User: The target is Polyketide cyclase / dehydrase and lipid transport, from Actinomycetes.

Target sequence: MAVGPRVVFVRFQSADSPKLTPWIAHVSRVVGRTARATVPVVGDSRIVWQLVSANNRELARSVDVYGTFESATAGAQHVVDSSADSVIEQVSESGRGVYGWFTTVDGVPVMTCARWYVTDRDRRHSIEIARKAIVSATLHTGARLNLPALMGGDLGRQR

Starting minibinder sequence: MVTKKEMLEVLKKLDLKPLKPNDAYKIKLKGETYYLIRDLDKTFWVYDSDGYPFLGSMPISELKV

Predicted structure:
């Protein structure tokens, strides 16, 4: 029995987190919008999601950065539910020799490739895998709720 | 100008804690900013400040962390 593809949520502690900064830069370059960060409402949560294969490979990532887990979950569910009506847009930067892609729903970018690829063949392969995965992806919320953070996290590890 | 070999040598000299999934580090080298990111599948990448891959995918075992 194979474990299916899933959507995994990632929360950052700050807007200038070393993982979030290059995430925003990547997304902005792929979808062609300005590099201005859209910072969620001031508070405590900056959340993104990743489409992940059964083999723990990141296949795609959200365009939006969400301010709440509820909005992140709704955004991811919308992409899964709309996958049959989604459109893949391919982008290339020939001067850098890189290939990317993103997905739109009703003309709105919602999901990008996980990274730039250095060949068109790798891009086409990544599109194939992501398209197949998003159709059947489940939101990975139940397993996360059962993680032993309650058992181990109380030892001063509250990140 | 930073080379991939220079970056890897710098990464090996950094006393990085064990890298956990989604850990990230900001690296400044020769006036340029890079980001080391540990992926879910026990590999890492280094990206430049514009989000383009500079180094990777490589197994985290290359860093002995």
């Amino acid at each position: 029995m194979a474990v299916g593809p899933r959507v995994v949520f990632v929360r950052f502690q700050s807007a200038d987190s070393p993982k979030l900064t290059p995430w925003i830069a990547h997304v902005s370059r792929v979808v062609g919008r300005t590099a201005r960060a859209t910072v969620p409402v001031v508070g405590d949560s900056r959340i993104v999601w990743q489409l992940v294969s059964a083999n723990n490979r990141e296949l795609a990532r959200s365009v939006d950065v969400y301010g709440t887990f509820e909005s992140a979950t709704a955004g991811a569910q919308h992409v899964v539910d709309s996958s049959a009506d989604s459109v893949i847009e391919q982008v290339s930067e020939s001067g850098r020799g890189v290939y990317g892609w993103f997905t739109t729903v009703d003309g709105v970018p919602v999901m990008t490739c996980a990274r730039w690829y250095v060949t068109d063949r790798d891009r086409r392969h990544s599109i194939e895998i992501a398209r197949k995965a998003i159709v059947s992806a489940t939101l990975h919320t139940g397993a996360r709720l059962n993680l032993p953070a309650l058992m181990g996290g109380d030892l001063g590890r509250q990140r | 100008m930073v080379t991939k070999k220079e970056m890897l040598e710098v990464l090996k000299k950094l006393d990085l804690k064990p890298l956990k999934p989604n850990d990230a580090y900001k690296i400044k080298l020769k006036g340029e900013t890079y980001y080391l990111i540990r992926d879910l599948d026990k590999t890492f990448w280094v990206y430049d400040s514009d989000g383009y891959p500079f180094l990777g995918s490589m197994p985290i075992s290359e860093l002995k962390v």

Every structure and every effect on binding discussed here is computed rather than measured.

True or false: A24Y, K26N and D41S together weaken predicted binding. On the binder's first strand, A24 rests against target P18 and K19, and K26 grazes that proline; loop residue D41 skims target N55, N56 and R57.

Expert: True, predicted binding becomes far weaker, and the binder has no reliable placement. Tyrosine may be too bulky for the space alanine occupies, though any of the three replacements could be responsible.

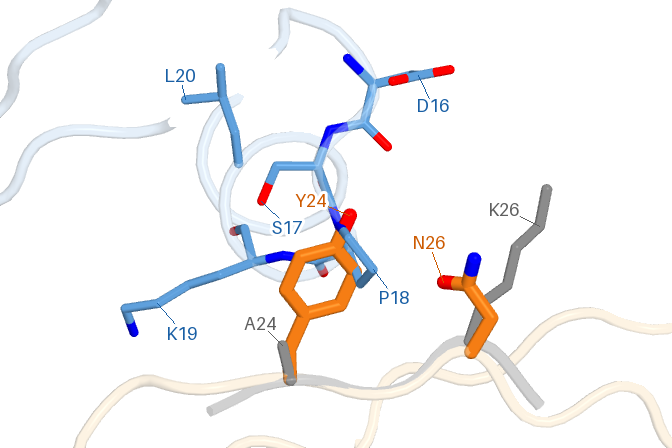
Binder A24Y and K26N are overlaid on the earlier pose near target P18 and K19, with old side chains gray, new ones orange and target residues blue. Dashes in these pictures mark polar contacts in a single prediction; the text counts only contacts that most of the models share.

User: I'm thinking about P18K, at a binder loop proline with no lasting target contact. Worth it?

Expert: Probably not; binding is predicted to fall sharply, leaving the binding mode uncertain. The contacts don't explain why. The starting design remains the running best.

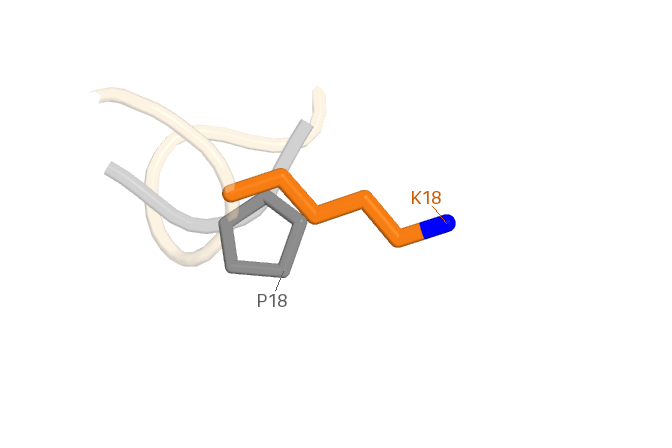
Binder P18K is overlaid on the earlier pose, with no target residue close enough to draw.

User: Is the variant with D41N, D50Q and P53V predicted to bind more tightly than the running best? All three sit in binder loops: D41 skims target N55 to R57, D50 forms a salt bridge with target R29, and P53 lies against target W116.

Expert: No, it is predicted to bind far less tightly, and no dependable complex emerges. Losing the charge pair or the fit of proline against tryptophan could contribute, but this design can't separate them.

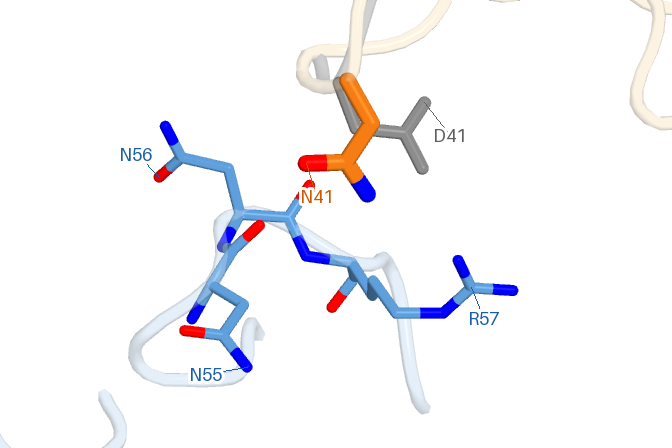
Binder D41N is overlaid on the earlier pose beside target N55, N56 and R57.

User: If you tried L19M and D39E, what would you anticipate for binding? Binder L19, in a loop, has no regular partner. D39, on the second strand, pairs with target R115 but lies near the target's negatively charged E58.

Expert: A large predicted improvement, making this the running best. M19 also lacks a regular partner, and E39 keeps both the salt bridge and the acidic neighbor. The binder shifts, however, and its N22 and Y47 gain hydrogen bonds to target Q50 and R115, respectively. Glutamate's longer reach may allow this seating, although neither replacement is tested alone.

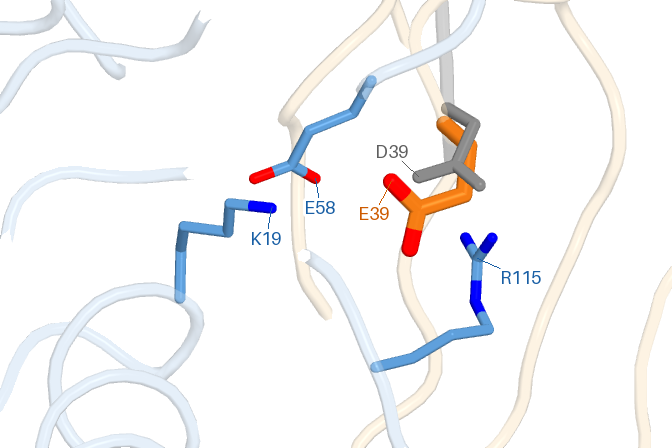
Binder D39E appears near target K19, E58 and R115, with the old binder overlaid on the new pose.

User: True or false: K28H with E39F weakens predicted binding. Binder K28, on the first strand, just brushes target D154, while E39 pairs with target R115.

Expert: True, it becomes much weaker in the prediction, with no trustworthy placement. Phenylalanine cannot form a salt bridge with arginine, a plausible cause, though K28H may contribute.

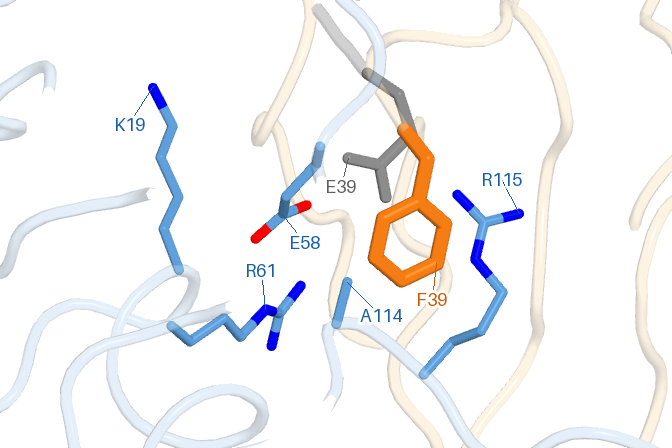
Binder E39F is shown among target K19, E58, R61 and R115.

User: How about N22V, L40K and D41N together? Binder N22, on the first strand, hydrogen-bonds to target K19 and Q50. Loop residue L40 nestles against target V52 and N56, and D41 has a backbone hydrogen bond with target N56 and a salt bridge with R57. Worth it?

Expert: Probably not; a steep fall in binding is predicted, and the new contacts can't be assigned. The replacements remove a polar amide and an acid and put a charge beside a hydrophobic valine, any of which might hurt.

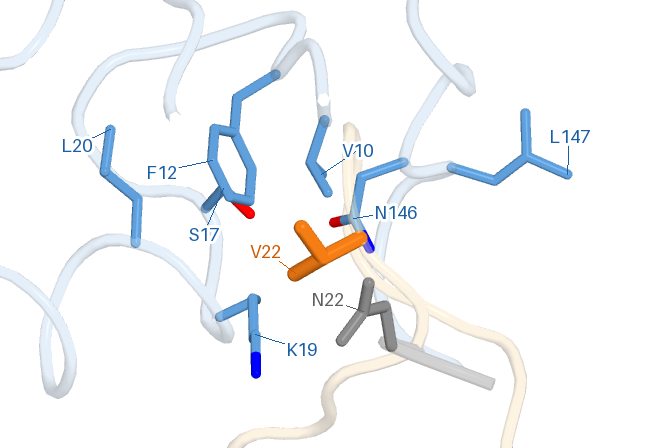
Binder N22V is overlaid on the earlier pose near target V10, K19 and N146.

User: Is the K26M variant expected to bind more tightly than the running best? Binder K26 makes only glancing contact with target P18.

Expert: Yes, it is predicted to bind more tightly and becomes the running best. The backbone of M26 hydrogen-bonds to that of target G152. Meanwhile, target R29 trades its packing and salt bridge with binder D50 for a hydrogen bond with binder Y52. Since the bond at position 26 uses only backbone atoms, methionine probably helps indirectly, perhaps by letting the strand settle against the target.

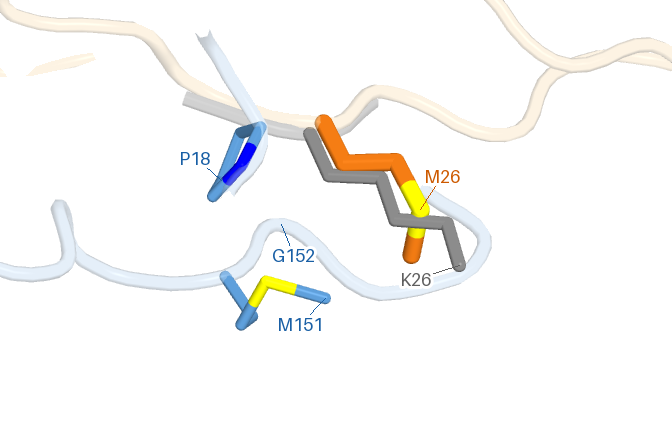
Binder K26M is shown with target P18, M151 and G152.

User: What would you anticipate from W45Q? Binder W45, on the third strand, lies against target R115.

Expert: A large decline in predicted binding. Q45 hardly reaches R115, and the binder shifts. Its E39 and Y47 lose their bonds to that arginine, and its Y52 loses the bond to target R29. Renewed contacts of binder L40 with target N56 and binder D50 with target R29 don't compensate. Tryptophan's broad ring suits arginine's flat, charged end and may hold it in place for other partners.

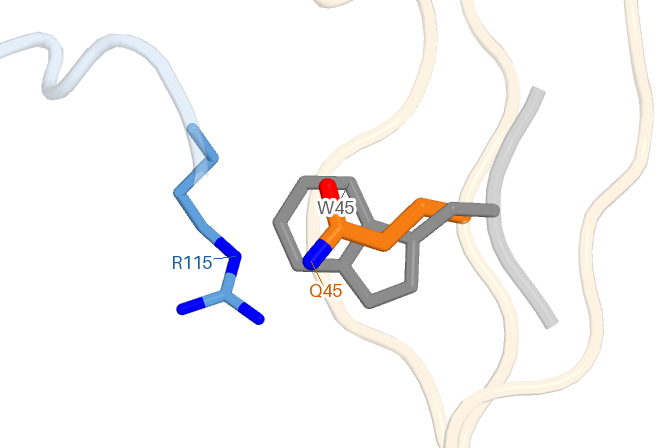
Binder W45Q is shown beside target R115.

User: True or false: N22L with Y25E weakens predicted binding. On the binder's first strand, N22 hydrogen-bonds to target K19 and Q50 and has a backbone bond to N146, while Y25 leans on target M151 and G152.

Expert: True, modelled binding is far weaker, with no clear docking arrangement. Leucine's side chain cannot make hydrogen bonds, and glutamate is a poor partner for methionine, so either could be costly.

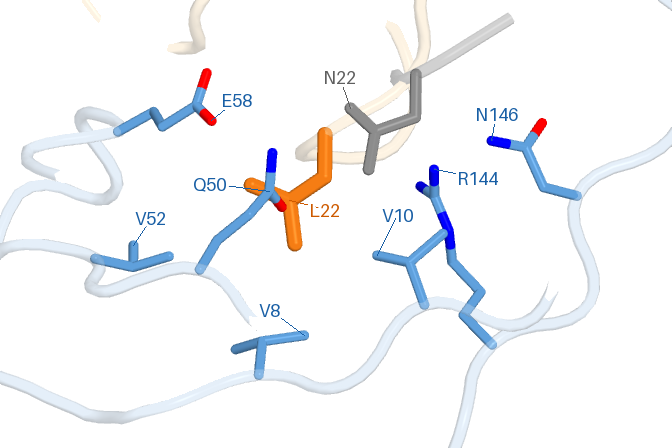
Binder N22L is shown near target V10, Q50, V52 and N146.

User: I'm considering P53E, where the binder's proline sits against target W116. Worth it?

Expert: Probably not; binding is expected to drop a long way. E53 only skims target R115 and W116, and the binder moves. Its D41 gains packing against target N56, but its N22 loses the bond to target Q50, and its E39 and Y47 lose theirs to R115. A compact ring against tryptophan seems more useful here than another acid near arginine.

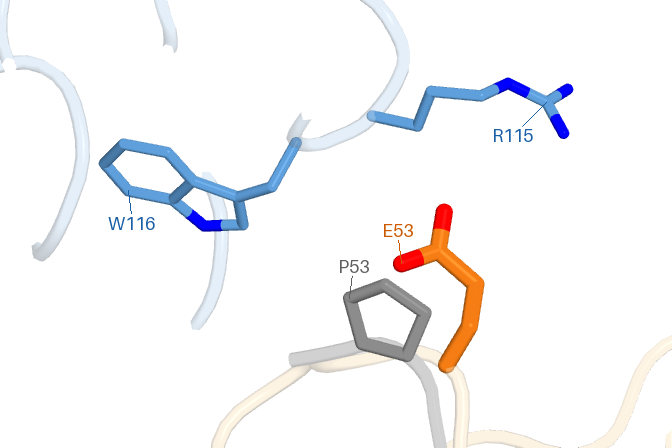
Binder P53E is shown with target R115 and W116.

User: Is the I37K variant predicted to bind more tightly than the running best? Binder I37, on the second strand, presses against target K19.

Expert: No, far less tightly by prediction, and its position on the target is unresolved. Isoleucine can cover the hydrocarbon stem of the target's lysine, whereas a second lysine probably brings repulsion.

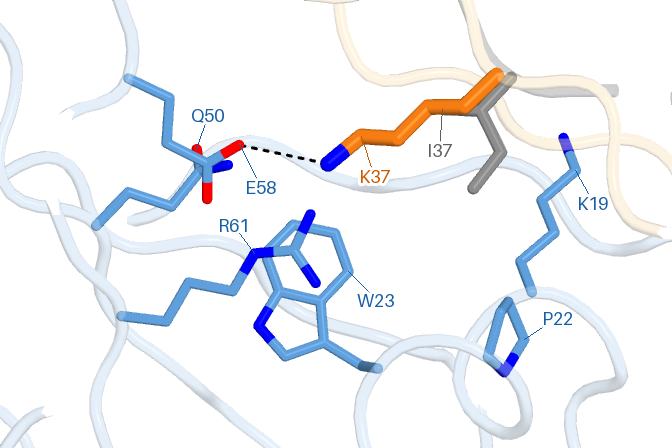
Binder I37K is shown among target K19, P22, E58 and R61.

User: If you tried K28R, what would you expect? Binder K28 now lightly touches target G153.

Expert: An improvement in predicted binding, so this becomes the running best. R28 itself has no persistent target contact. Target R29 regains its salt bridge with binder D50 and loses its hydrogen bond with binder Y52. The opposite exchange also accompanies a gain, with K26M, so these contacts offer no clear explanation.

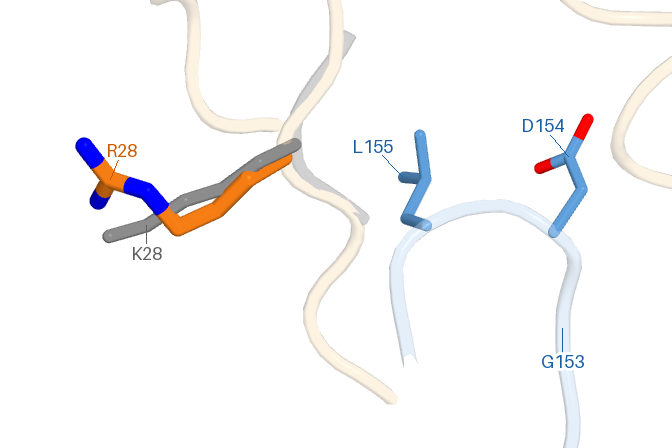
Binder K28R is shown near target G153, D154 and L155.

User: True or false: D15N, W45Y and Y47D together weaken predicted binding. Binder loop residue D15 grazes target M151. On the third strand, W45 lies against target R115 and Y47 hydrogen-bonds to it.

Expert: True, computed binding is much weaker, and no credible complex results. Shrinking one aromatic partner of that arginine and removing the other may undo its support, though no single replacement can be blamed.

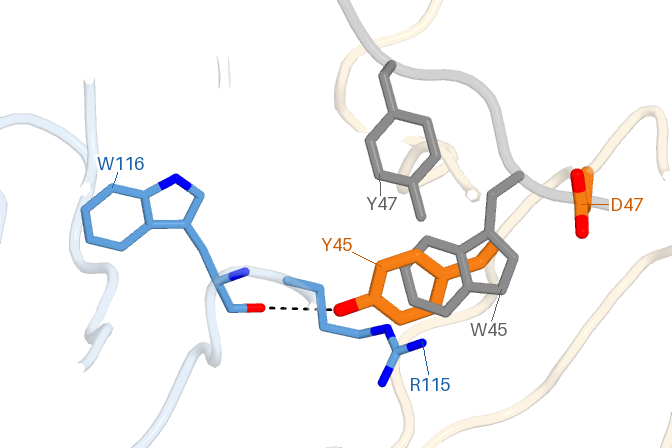
Binder W45Y and Y47D are shown beside target R115 and W116.

User: I'm thinking about D23V, L40T and G51Y. Binder D23, on the first strand, brushes target N146, L147 and A149. In the binder's loops, L40 now rests on target V52 and E58, and G51 skims target P22, A25, H26 and W116. Worth it?

Expert: Probably not; a large loss of binding is predicted, with the placement left in doubt. Tyrosine may not fit where glycine approaches the target's helix, and threonine offers less hydrophobic surface than leucine, but the three effects are entangled.

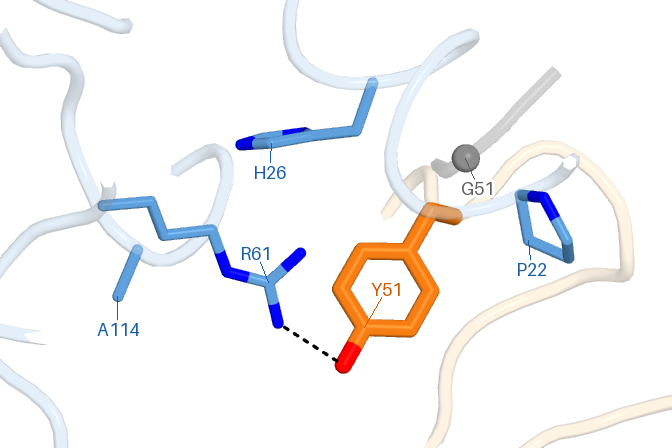
Binder G51Y is shown near target P22, H26, R61 and A114.

User: Is D23L alone expected to give tighter binding than the running best? Binder D23 has only those faint contacts with target N146, L147 and A149.

Expert: No, predicted binding is far weaker, without a reliable arrangement. Such light contacts don't account for so large a loss. Aspartate might help shape the strand between binder N22 and A24.

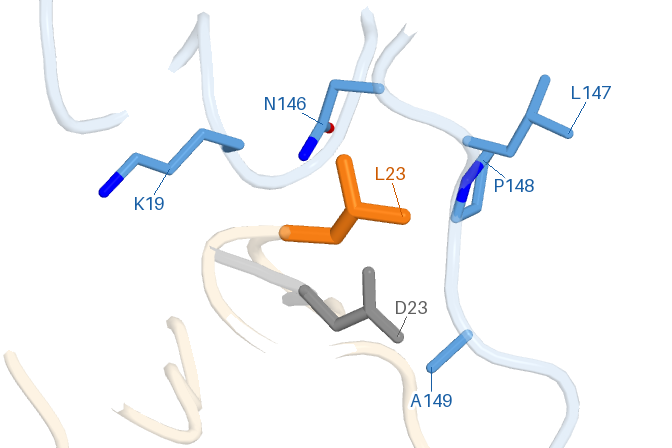
Binder D23L is overlaid on the earlier pose near target K19 and N146 to A149.

User: What would you anticipate from L29T with W45E? Binder L29, on the first strand, has no consistent target contact, and W45 covers target R115.

Expert: A steep decline in predicted binding, with no dependable view of the contacts. Together with W45Q, this suggests that an opposite charge is no substitute for a ring against this arginine, although L29T could also disturb the binder's fold.

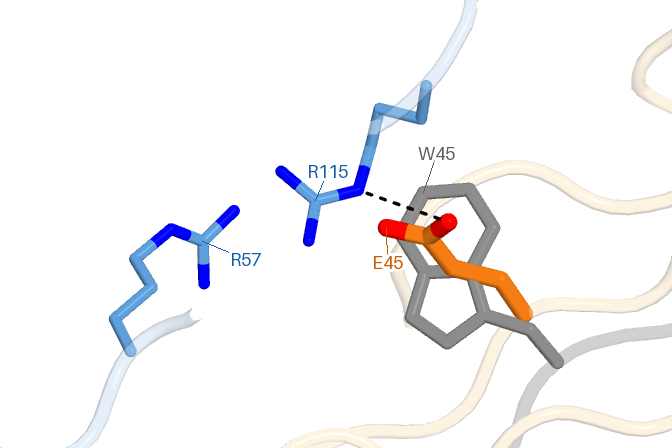
Binder W45E is shown with target R57 and R115.

User: True or false: P18K, R28K and D50S together weaken predicted binding. Binder P18 now grazes target L150, R28 has no regular partner, and D50 lies against target R29 in a salt bridge.

Expert: False, predicted binding becomes stronger, and all three pass into the running best. Binder K18 still grazes target L150, the restored K28 brushes target Q158, and S50 hydrogen-bonds to target R29. Binder Y25 also gains packing against target A149. A small, neutral hydrogen-bonding group appears sufficient for R29, but the credit can't be divided. P18K alone does badly in the starting design, so its effect seems to depend on the surrounding sequence.

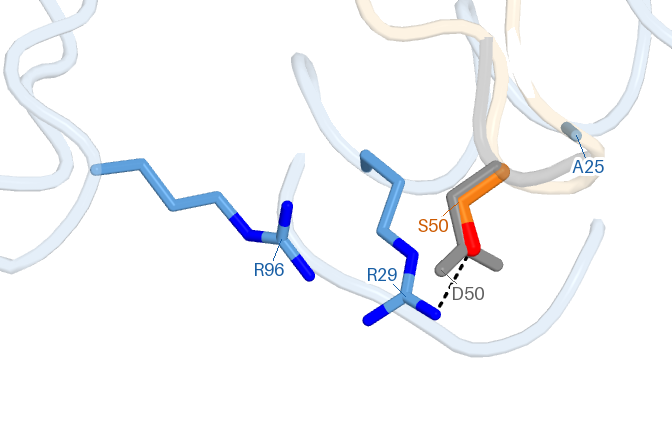
Binder D50S is shown near target A25, R29 and R96.

User: How about E39L? Binder E39 still pairs with target R115, close to target E58. Worth it?

Expert: Probably not; binding is predicted to fall heavily, and the binder can't be placed with confidence. Leucine would remove any repulsion from E58 but also the salt bridge, which appears to matter more.

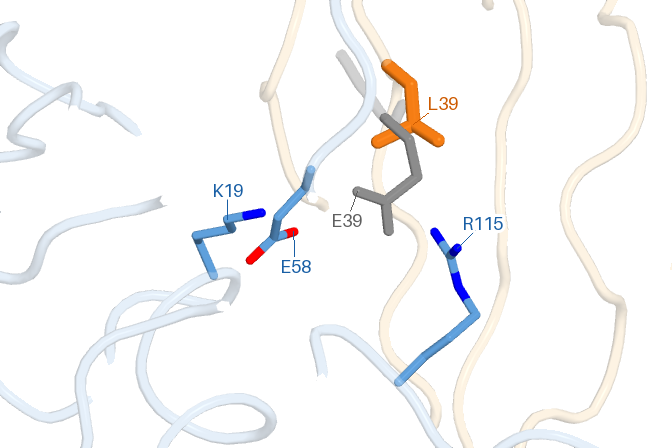
Binder E39L is overlaid on the earlier pose beside target K19, E58 and R115.

User: Which design is best overall?

Expert: The one carrying P18K, L19M, K26M, D39E and D50S, with position 28 back at lysine. Its complex is confidently modelled, and its predicted binding is far better than the starting design's.

Final sequence: MVTKKEMLEVLKKLDLKKMKPNDAYMIKLKGETYYLIRELDKTFWVYDSSGYPFLGSMPISELKV

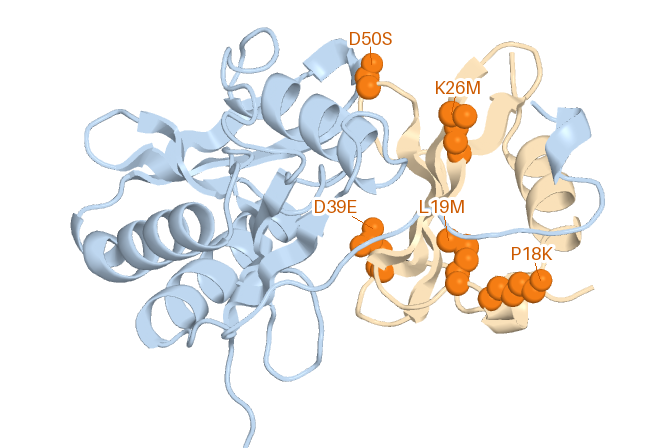
The whole final complex is shown with the target pale blue, the binder pale orange and side chains that differ from the start as orange spheres.

User: What does this target want from a binder?

Expert: The predictions favor surrounding target R115 with an acid at binder position 39, a broad aromatic ring at 45 and a hydrogen-bonding tyrosine at 47. They also favor nonpolar packing, with binder I37 against target K19 and binder P53 against target W116. Single replacements support the choices at 37, 39, 45 and 53.

Evidence elsewhere comes mostly from combined replacements. It points to polar N22 for target K19 and Q50, small A24 beside target P18, aromatic Y25 against target A149 and M151, and hydrophobic L40 against target V52. Methionine is favored over lysine at binder position 26, and serine at 50 can serve target R29. Binder Y35 rests on target P18, T21 and P22, and binder Y52 on target E93, R96, V98 and W116, but neither tyrosine is varied.

The predictions argue against hydrophobic replacements at binder positions 23 and 39, lysine at 37, glutamate at 53, and trading the ring at 45 for a flexible polar side chain. More tentatively, they favor keeping positions 24 and 51 small.